User: My target is a DUF985 domain-containing protein from Prochlorococcus: MNPNQKNIEIIKHFNLSPHPEGGWFREIVRSKSSLIREDGQSRNFITGIYYLLDRDAKSAWHRVKNADEIWIYLRGDPLQLWCLDNDNKLIRNLILDSNNPVEMIPSGYWQAAKSRGEFTLVSCCVGPGFDFKDFELLRNTNHTSRLDKAINDLI

My starting minibinder is: MKELNEKDKKELLALYYIREAAKKGMHASDDDEEFEKYAKLQLEAFKLIMKYFNEYVNVTEEEVKKLMQ

This is the structural model for those sequences.
């Protein structure tokens, strides 16, 4: 199914682009100050995006290495959020909405999400600041051979 | 991992410019079919860019942005 006109208007209004994990995003904040991580890489202190999931989109299983991520509900239908630890044990399965608007995903843990309705708009903030060099999709790793594909079909 | 040479650097920059042009086309589109075409082009260009992050030791998004200025 294609995005409906309302969701296209939201995508254009927030100047969003398709994300490699699924959904639509734009970076909205980036700290000017930087730090040096334990691995010697330089990153800004914090970054944040707008992130939109419509009915047909998913946030496929992905992780951000060397940084924590906070999801902040902004508007729309509730969002389902999942998290796996390094042993693929489910440690989060919760709903983000106006009553429970904030959740953190620890560094290096796999995460996935889906809107429970027509759309969900969130902000995702990452510290130390995000770079796609730290980004990994589960489908692009040999870890998929070890997953129970019945868990979410979000690969 | 490979080191980024001048040819690969030019290819990477071309992908970023294609992605930027596709974004502009998407936002200027008049109908859903045109929107989806540019969205797909934008995403496919980004997927190729992601390969550079995975395959090359000295590529980060910050470094590429500096080259585009």

Where does it sit?

Advisor: The binder's second helix runs from target Ile8, Ile11 and Trp24, across Pro18 and Pro20, to Phe132. Its first helix meets target Lys12 and Asn15, and its third reaches Asp131. All structures and outcomes here are computed predictions, with no lab measurement behind them.

User: Call the best design so far the template; swaps are always in the binder. Phe53 touches target Phe132 and hydrogen-bonds through its backbone to Lys133, which binder Met1 and Val57 graze. Is Met1Tyr/Phe53Leu/Val57Tyr worth synthesizing, judging by predicted binding?

Advisor: Probably not; predicted binding is about unchanged, so the template stays. Leu53 keeps the backbone bond to target Lys133, while Tyr57 and Val59 gain one and Tyr56 loses its own, perhaps an even trade.

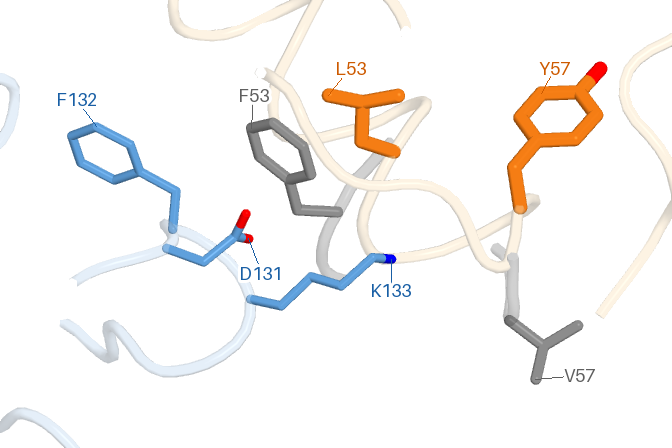
Phe53Leu and Val57Tyr near target Phe132 and Lys133, with old side chains gray, new ones orange and target residues blue. Throughout, dashed lines are the polar contacts of just the one model drawn; a bond that most other predictions lack is treated as absent in the text.

User: Glu36 hydrogen-bonds to target Asn2, Met50 rests on Phe132 and Phe135, and Glu61 meets Asp131 and Phe132. Does Glu36Ile/Met50Lys/Glu61Gln strengthen predicted binding?

Advisor: No, predicted binding weakens sharply, and the binder cannot be placed reliably. A charged lysine against two target phenylalanines may be costly, though that swap isn't isolated.

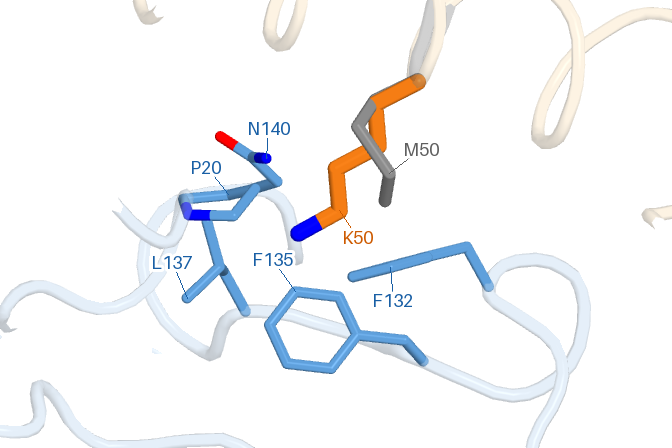
Met50Lys, overlaid on the template's pose, near target Phe132 and Phe135.

User: Lys23 bonds to the backbone of target Asn15, Met50 touches those phenylalanines, and Val59 brushes Lys133. Is Lys23Gln/Met50Ile/Val59Leu a stronger predicted binder?

Advisor: No, it is predicted to be weaker. Gln23 bonds to target Asn15 and Ser17, Ile50 touches Pro20 and Phe132, and Leu59's backbone bonds to Lys133. Backbone bonds lost by binder Phe53, Tyr56 and Glu61 may outweigh this.

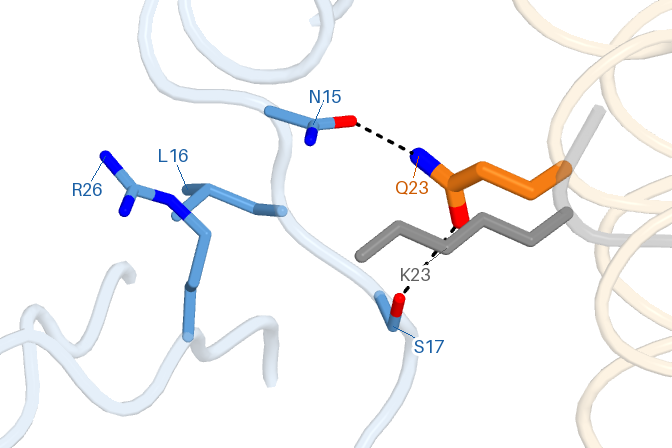
Lys23Gln beside target Asn15 and Ser17.

User: Lys23 and Glu36 meet target Asn15 and Asn2, Leu43 covers Pro18, and Phe46 covers Pro20 and Phe132. Is Lys23Leu/Glu36Ser/Leu43Glu/Phe46Ile expected to bind worse?

Advisor: Yes, far worse, with no dependable predicted complex. Putting a charge against one target proline and removing a ring from the other plausibly spoils the central packing.

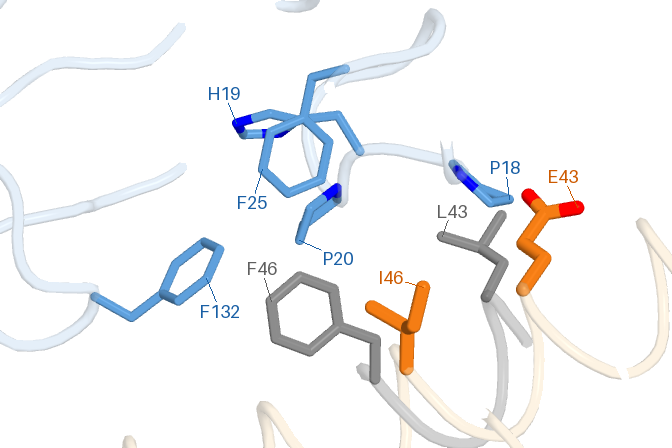
Phe46Ile and Leu43Glu near target Pro18, Pro20 and Phe132.

User: Lys23 meets target Asn15, Asp32 touches Ile8, and Gln42 bonds to Ser17 and touches Pro18. Do the predictions make Lys23Asp/Asp32Glu/Gln42Ser worth synthesizing?

Advisor: Yes, likely: predicted binding improves, and this becomes the template. Asp23 now hydrogen-bonds to target Ser17, Glu32 stays on Ile8, and Ser42 and Met26 touch Pro18. Shortening residue 42 may let aspartate reach the target's serine hydroxyl.

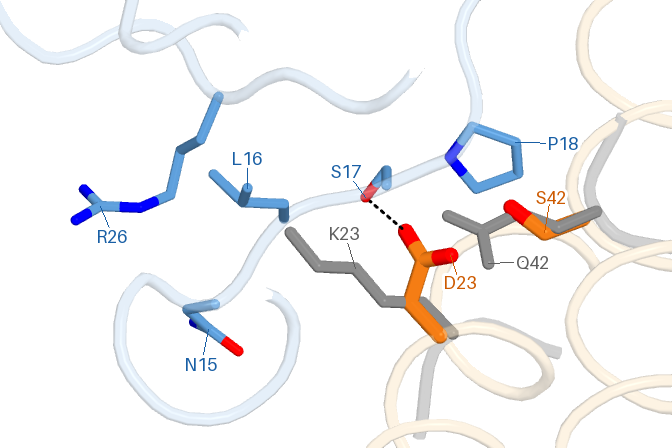
Lys23Asp and Gln42Ser near target Asn15, Ser17 and Pro18.

User: His27 meets target Asn15 and Leu16, Phe35 nestles among Pro3, Ile8, Ile11 and Trp24, and Ala39 touches Trp24. Does His27Ala/Phe35Ser/Ala39Ile bring stronger modelled binding?

Advisor: No, modelled binding falls steeply, leaving no trustworthy placement. Serine probably cannot fill the hydrophobic pocket around Phe35, although the other swaps may contribute.

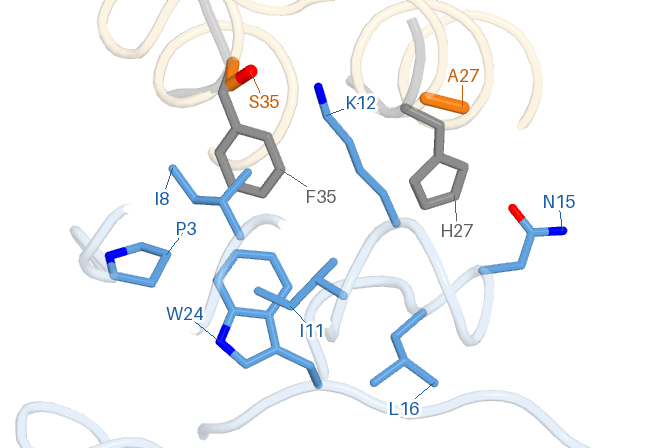
Phe35Ser and His27Ala, overlaid on the template's pose, near target Ile11, Asn15 and Trp24.

User: Asp23 bonds to target Ser17, Glu32 leans on Ile8, and Val59 grazes Lys133. Is Asp23Val/Glu32Asp/Val59Glu predicted to beat the template?

Advisor: No, it is a weaker predicted binder. Val23 touches target Ser17 without bonding, though binder Arg19 picks up a bond there, and the shorter Asp32 scarcely reaches Ile8. Either change could matter.

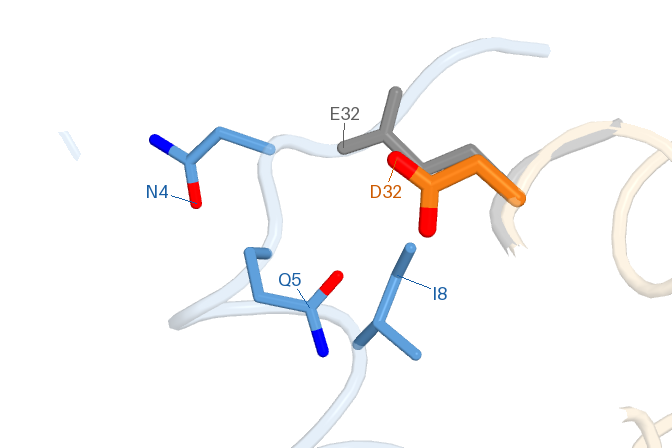
Glu32Asp near target Gln5 and Ile8.

User: Phe35 fills its pocket, Glu36 touches target Asn2, and Phe46 meets Pro20, Phe25 and Phe132. Should I expect Phe35Tyr/Glu36Ser/Phe46Trp to bind worse?

Advisor: Yes, it is predicted to be much worse. Tyr35 loses target Trp24 and Ser36 hardly reaches Asn2, while Trp46 keeps all three partners. The pocket may accommodate an added hydroxyl poorly.

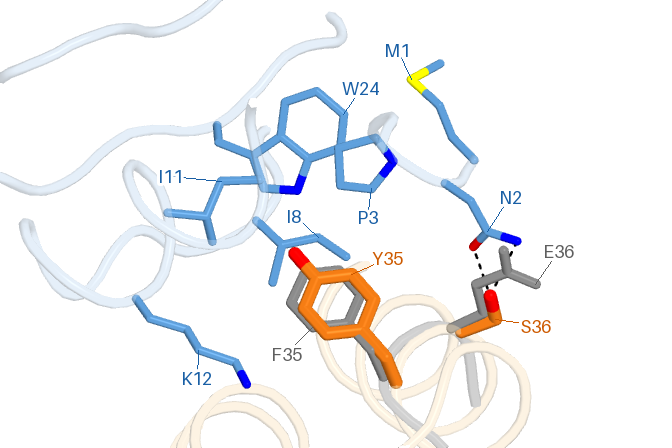
Phe35Tyr and Glu36Ser near target Asn2, Ile8 and Trp24.

User: Besides Phe35 in its pocket, Phe53 contacts target Phe132 and Lys133, and Val57 brushes Lys133. Is Phe35Tyr/Phe53Ile/Val57Ile worth making?

Advisor: No, it is expected to bind far worse. Both isoleucines preserve the earlier contacts, but Tyr35 retains only target Ile8. Two large losses sharing Phe35Tyr cast suspicion on that hydroxyl, without isolating it.

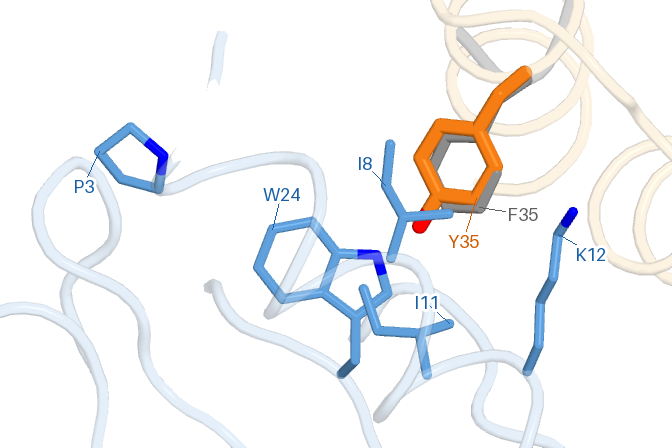
Phe35Tyr among target Pro3, Ile8, Ile11 and Trp24.

User: Ala28 has no lasting contact, Glu32 touches target Ile8, Glu36 touches Asn2, and Met50 spans Pro20, Phe132 and Phe135. Does Ala28Lys/Glu32Val/Glu36Lys/Met50Val strengthen computed binding?

Advisor: Yes, computed binding is stronger, and all four swaps enter the template. Lys28 stays free, Val32 rests on target Ile8, Lys36 bonds to Asn2, and Val50 keeps only Phe132. Binder Glu62 also reaches target Arg30. A nonpolar partner for Ile8 and the added hydrogen bond may both help.

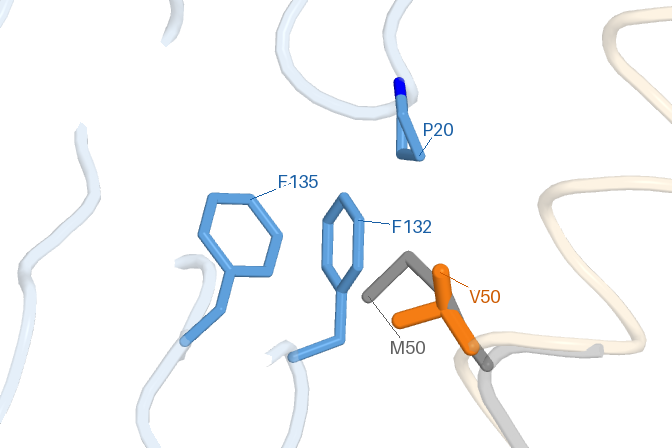
Met50Val near target Pro20, Phe132 and Phe135.

User: Met26 touches target Pro18, Val32 touches Ile8, Leu43 meets Met1 and Pro18, and Phe46 meets Pro20, Phe25 and Phe132. Is Met26Ser/Val32Lys/Leu43Ile/Phe46Gln a stronger predicted binder?

Advisor: No, it is predicted to be far weaker, with no credible arrangement on the target. Three hydrophobic contact residues turn polar together, probably removing too much nonpolar packing.

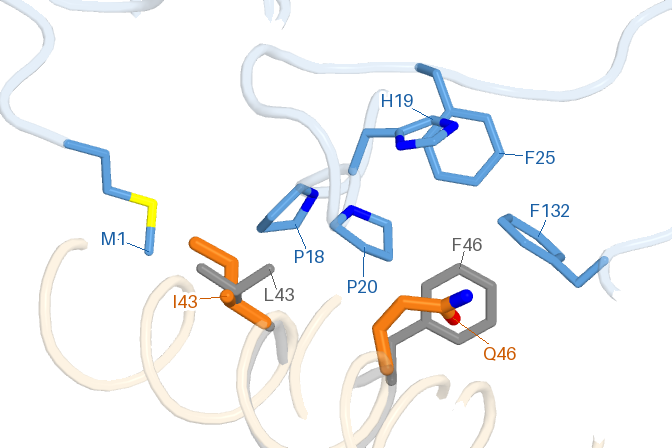
Phe46Gln and Leu43Ile, overlaid on the template's pose, near target Pro18, Pro20 and Phe25.

User: Asp23 bonds to target Ser17, Phe46 occupies the Pro20 patch, and Val50 touches Phe132. Is Asp23Ser/Phe46His/Val50Met expected to bind worse?

Advisor: No, about equally in the prediction, so the template stands. Ser23 keeps the bond, His46 keeps the ring's three partners, and Met50 adds target Pro20 and Phe135. A short polar residue and a flat ring seem to be adequate stand-ins.

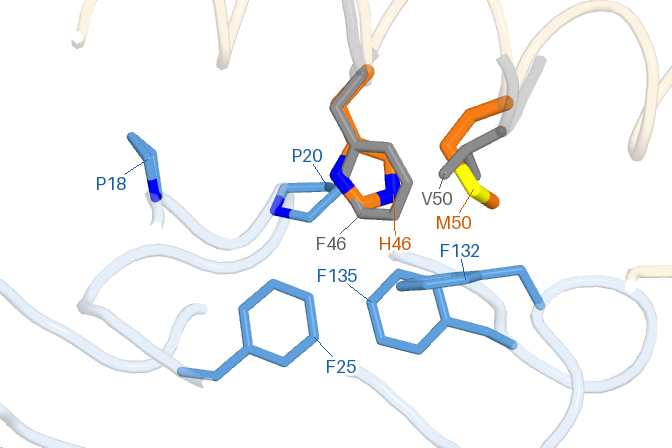
Phe46His and Val50Met near target Pro20, Phe25 and Phe132.

User: Ser29's backbone bonds to target Lys12, Thr60 touches Asp131, and binder Phe35 and Phe46 fill their hydrophobic sites. Does Ser29Trp/Phe35Gln/Phe46Tyr/Thr60Asp merit synthesis?

Advisor: No, predicted binding is much worse, and the binder's position is uncertain. Losing the ring at 35 is my main suspect, given the earlier swaps there.

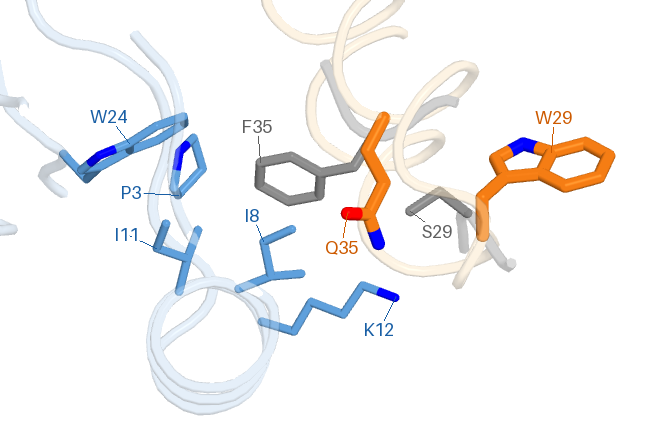
Phe35Gln and Ser29Trp, overlaid on the template's pose, near target Ile8, Lys12 and Trp24.

User: Leu43 touches target Met1 and Pro18, Phe46 covers the Pro20 patch, and Phe53's backbone bonds to Lys133. Does Leu43Gln/Phe46Tyr/Phe53Ile tighten predicted binding?

Advisor: Yes, predicted binding strengthens, making this the template. All three keep those contacts, and Gln43 adds a hydrogen bond to the backbone of target His19, a plausible source of the gain. Binder Lys47 and Asn54 also settle against target Pro20 and Lys133, respectively.

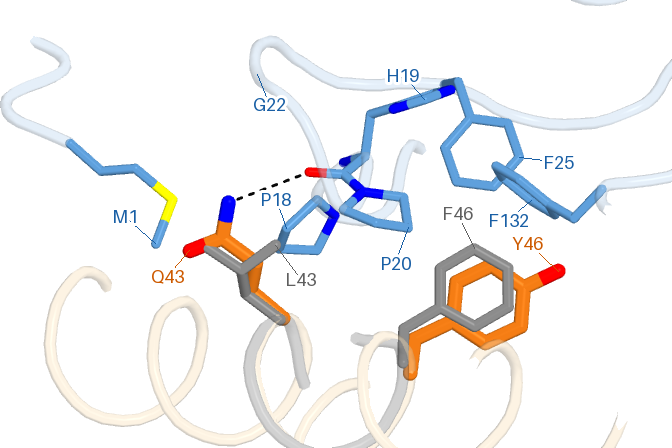
Leu43Gln and Phe46Tyr near target His19, Pro20 and Phe25.

User: Gln43 makes that bond, Val50 touches target Phe132, and Asn54 bonds to Phe132's backbone and touches Lys133. Is Gln43Leu/Val50Met/Asn54Ile a stronger modelled binder?

Advisor: No, it is modelled as weaker. Leu43 still touches target Met1 and Pro18, and Met50 and Ile54 touch Phe132. However, leucine and isoleucine cannot make the two amides' bonds to the target backbone, which likely explains the decline.

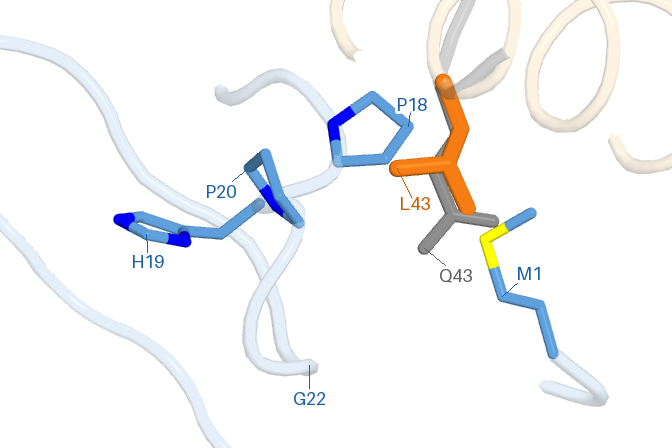
Gln43Leu near target Pro18 and His19.

User: Val32 touches target Ile8, Lys36 meets Asn2 and Pro3, and Tyr46 covers Pro20, Phe25 and Phe132. Is Val32Glu/Lys36Gln/Tyr46Gln predicted to bind worse?

Advisor: Yes, the predicted loss is large. Glu32 keeps target Ile8 and bonds to Asn4, but Gln36 has no stable partner and Gln46 loses Phe25. Glu32 served in an earlier template, so the other two swaps seem likelier causes.

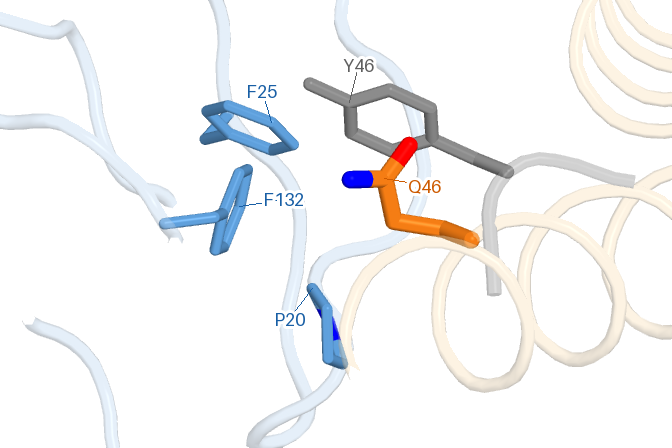
Tyr46Gln near target Pro20, Phe25 and Phe132.

User: Met26 touches target Pro18, Phe35 fills its pocket, and Glu62 forms a salt bridge with target Arg30, near Glu27. Is Met26Glu/Phe35Lys/Glu62Tyr worth synthesizing?

Advisor: No, expected binding is far worse, and no convincing complex emerges. Two hydrophobic contacts become charged and the salt bridge loses its acid, all plausible costs.

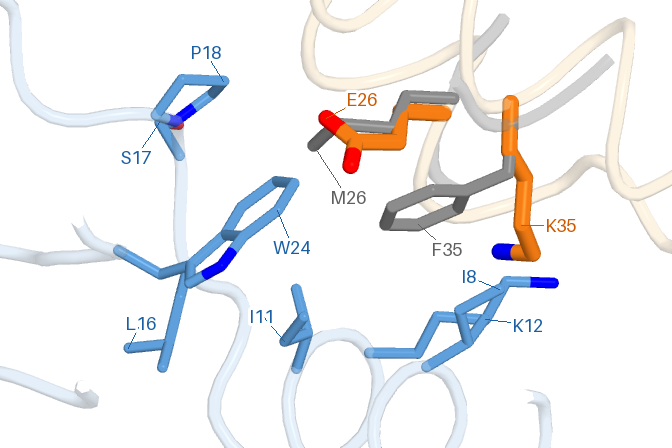
Phe35Lys and Met26Glu, overlaid on the template's pose, near target Ile11, Pro18 and Trp24.

User: Asp23 bonds to target Ser17, while the backbones of Ile53 and Glu61 bond to Lys133 and Asp131. Does Asp23Gln/Ile53Val/Glu61Met bring stronger predicted binding?

Advisor: No, predicted binding weakens. All three bonds persist, and Met61 even adds target Phe132, so the contacts offer no clear explanation.

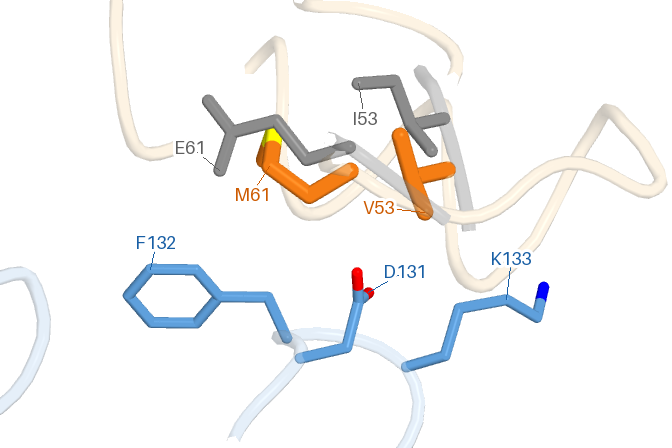
Glu61Met and Ile53Val near target Asp131, Phe132 and Lys133.

User: Binder Arg19 skims target Ser17, Pro18 and Phe25, Ser29's backbone bonds to Lys12, and Lys47 touches Pro20. Is Arg19Pro/Ser29Ala/Lys47Arg a stronger predicted binder?

Advisor: No, it is predicted to be weaker. Pro19 has no stable contact, Ala29 keeps its bond, and Arg47 bonds to target Pro20's backbone but approaches Arg139. Charge repulsion, or proline straining the binder's first helix, could be responsible.

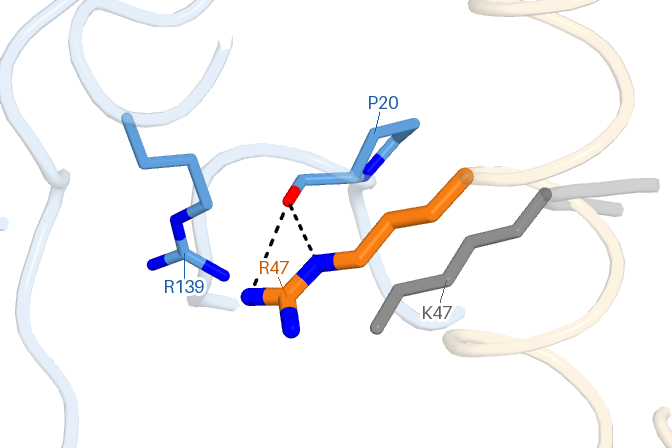
Lys47Arg near target Pro20 and Arg139.

User: Which design comes out best?

Advisor: The template formed by Leu43Gln/Phe46Tyr/Phe53Ile, which also carries Lys23Asp/Ala28Lys/Asp32Val/Glu36Lys/Gln42Ser/Met50Val relative to the start. It is predicted to bind far better than the starting design, with a confidently modelled interface.

Its sequence is: MKELNEKDKKELLALYYIREAADKGMHKSDDVEEFKKYAKLSQEAYKLIVKYINEYVNVTEEEVKKLMQ

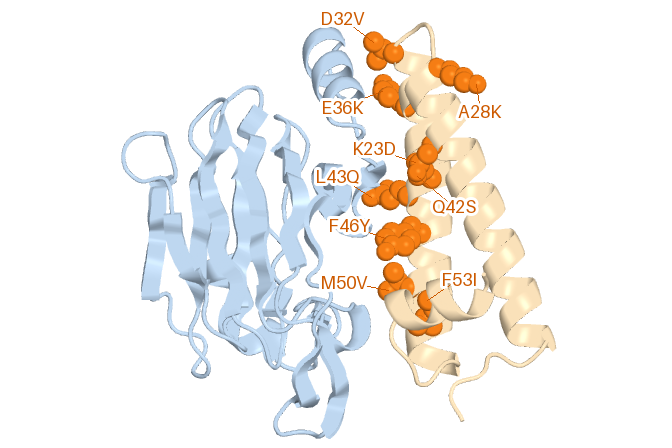
The final complex, with the target pale blue, the binder pale orange and side chains that differ from the start as orange spheres.

User: What does this target want from a binder?

Advisor: The predictions favor two aromatic anchors on the binder's second helix, though swaps always come in groups, so individual roles are inferred. Phe35 fills the pocket around target Ile8, Ile11 and Trp24, and every variant replacing it fares far worse, even with tyrosine. Position 46 suits tyrosine, phenylalanine or apparently histidine against target Pro20, Phe25 and Phe132. Nonpolar Met26, Val32 and Val50 add packing against target Pro18, Ile8 and Phe132, respectively.

Around these, the predictions favor polar partners: a short side chain at 23 for target Ser17, Lys36 for Asn2, amides at 43 and 54 for the target backbone, and Glu62 for Arg30. They argue against dropping the ring at 46, putting charges at 26, 35, 43 or 50, or placing proline in the first helix.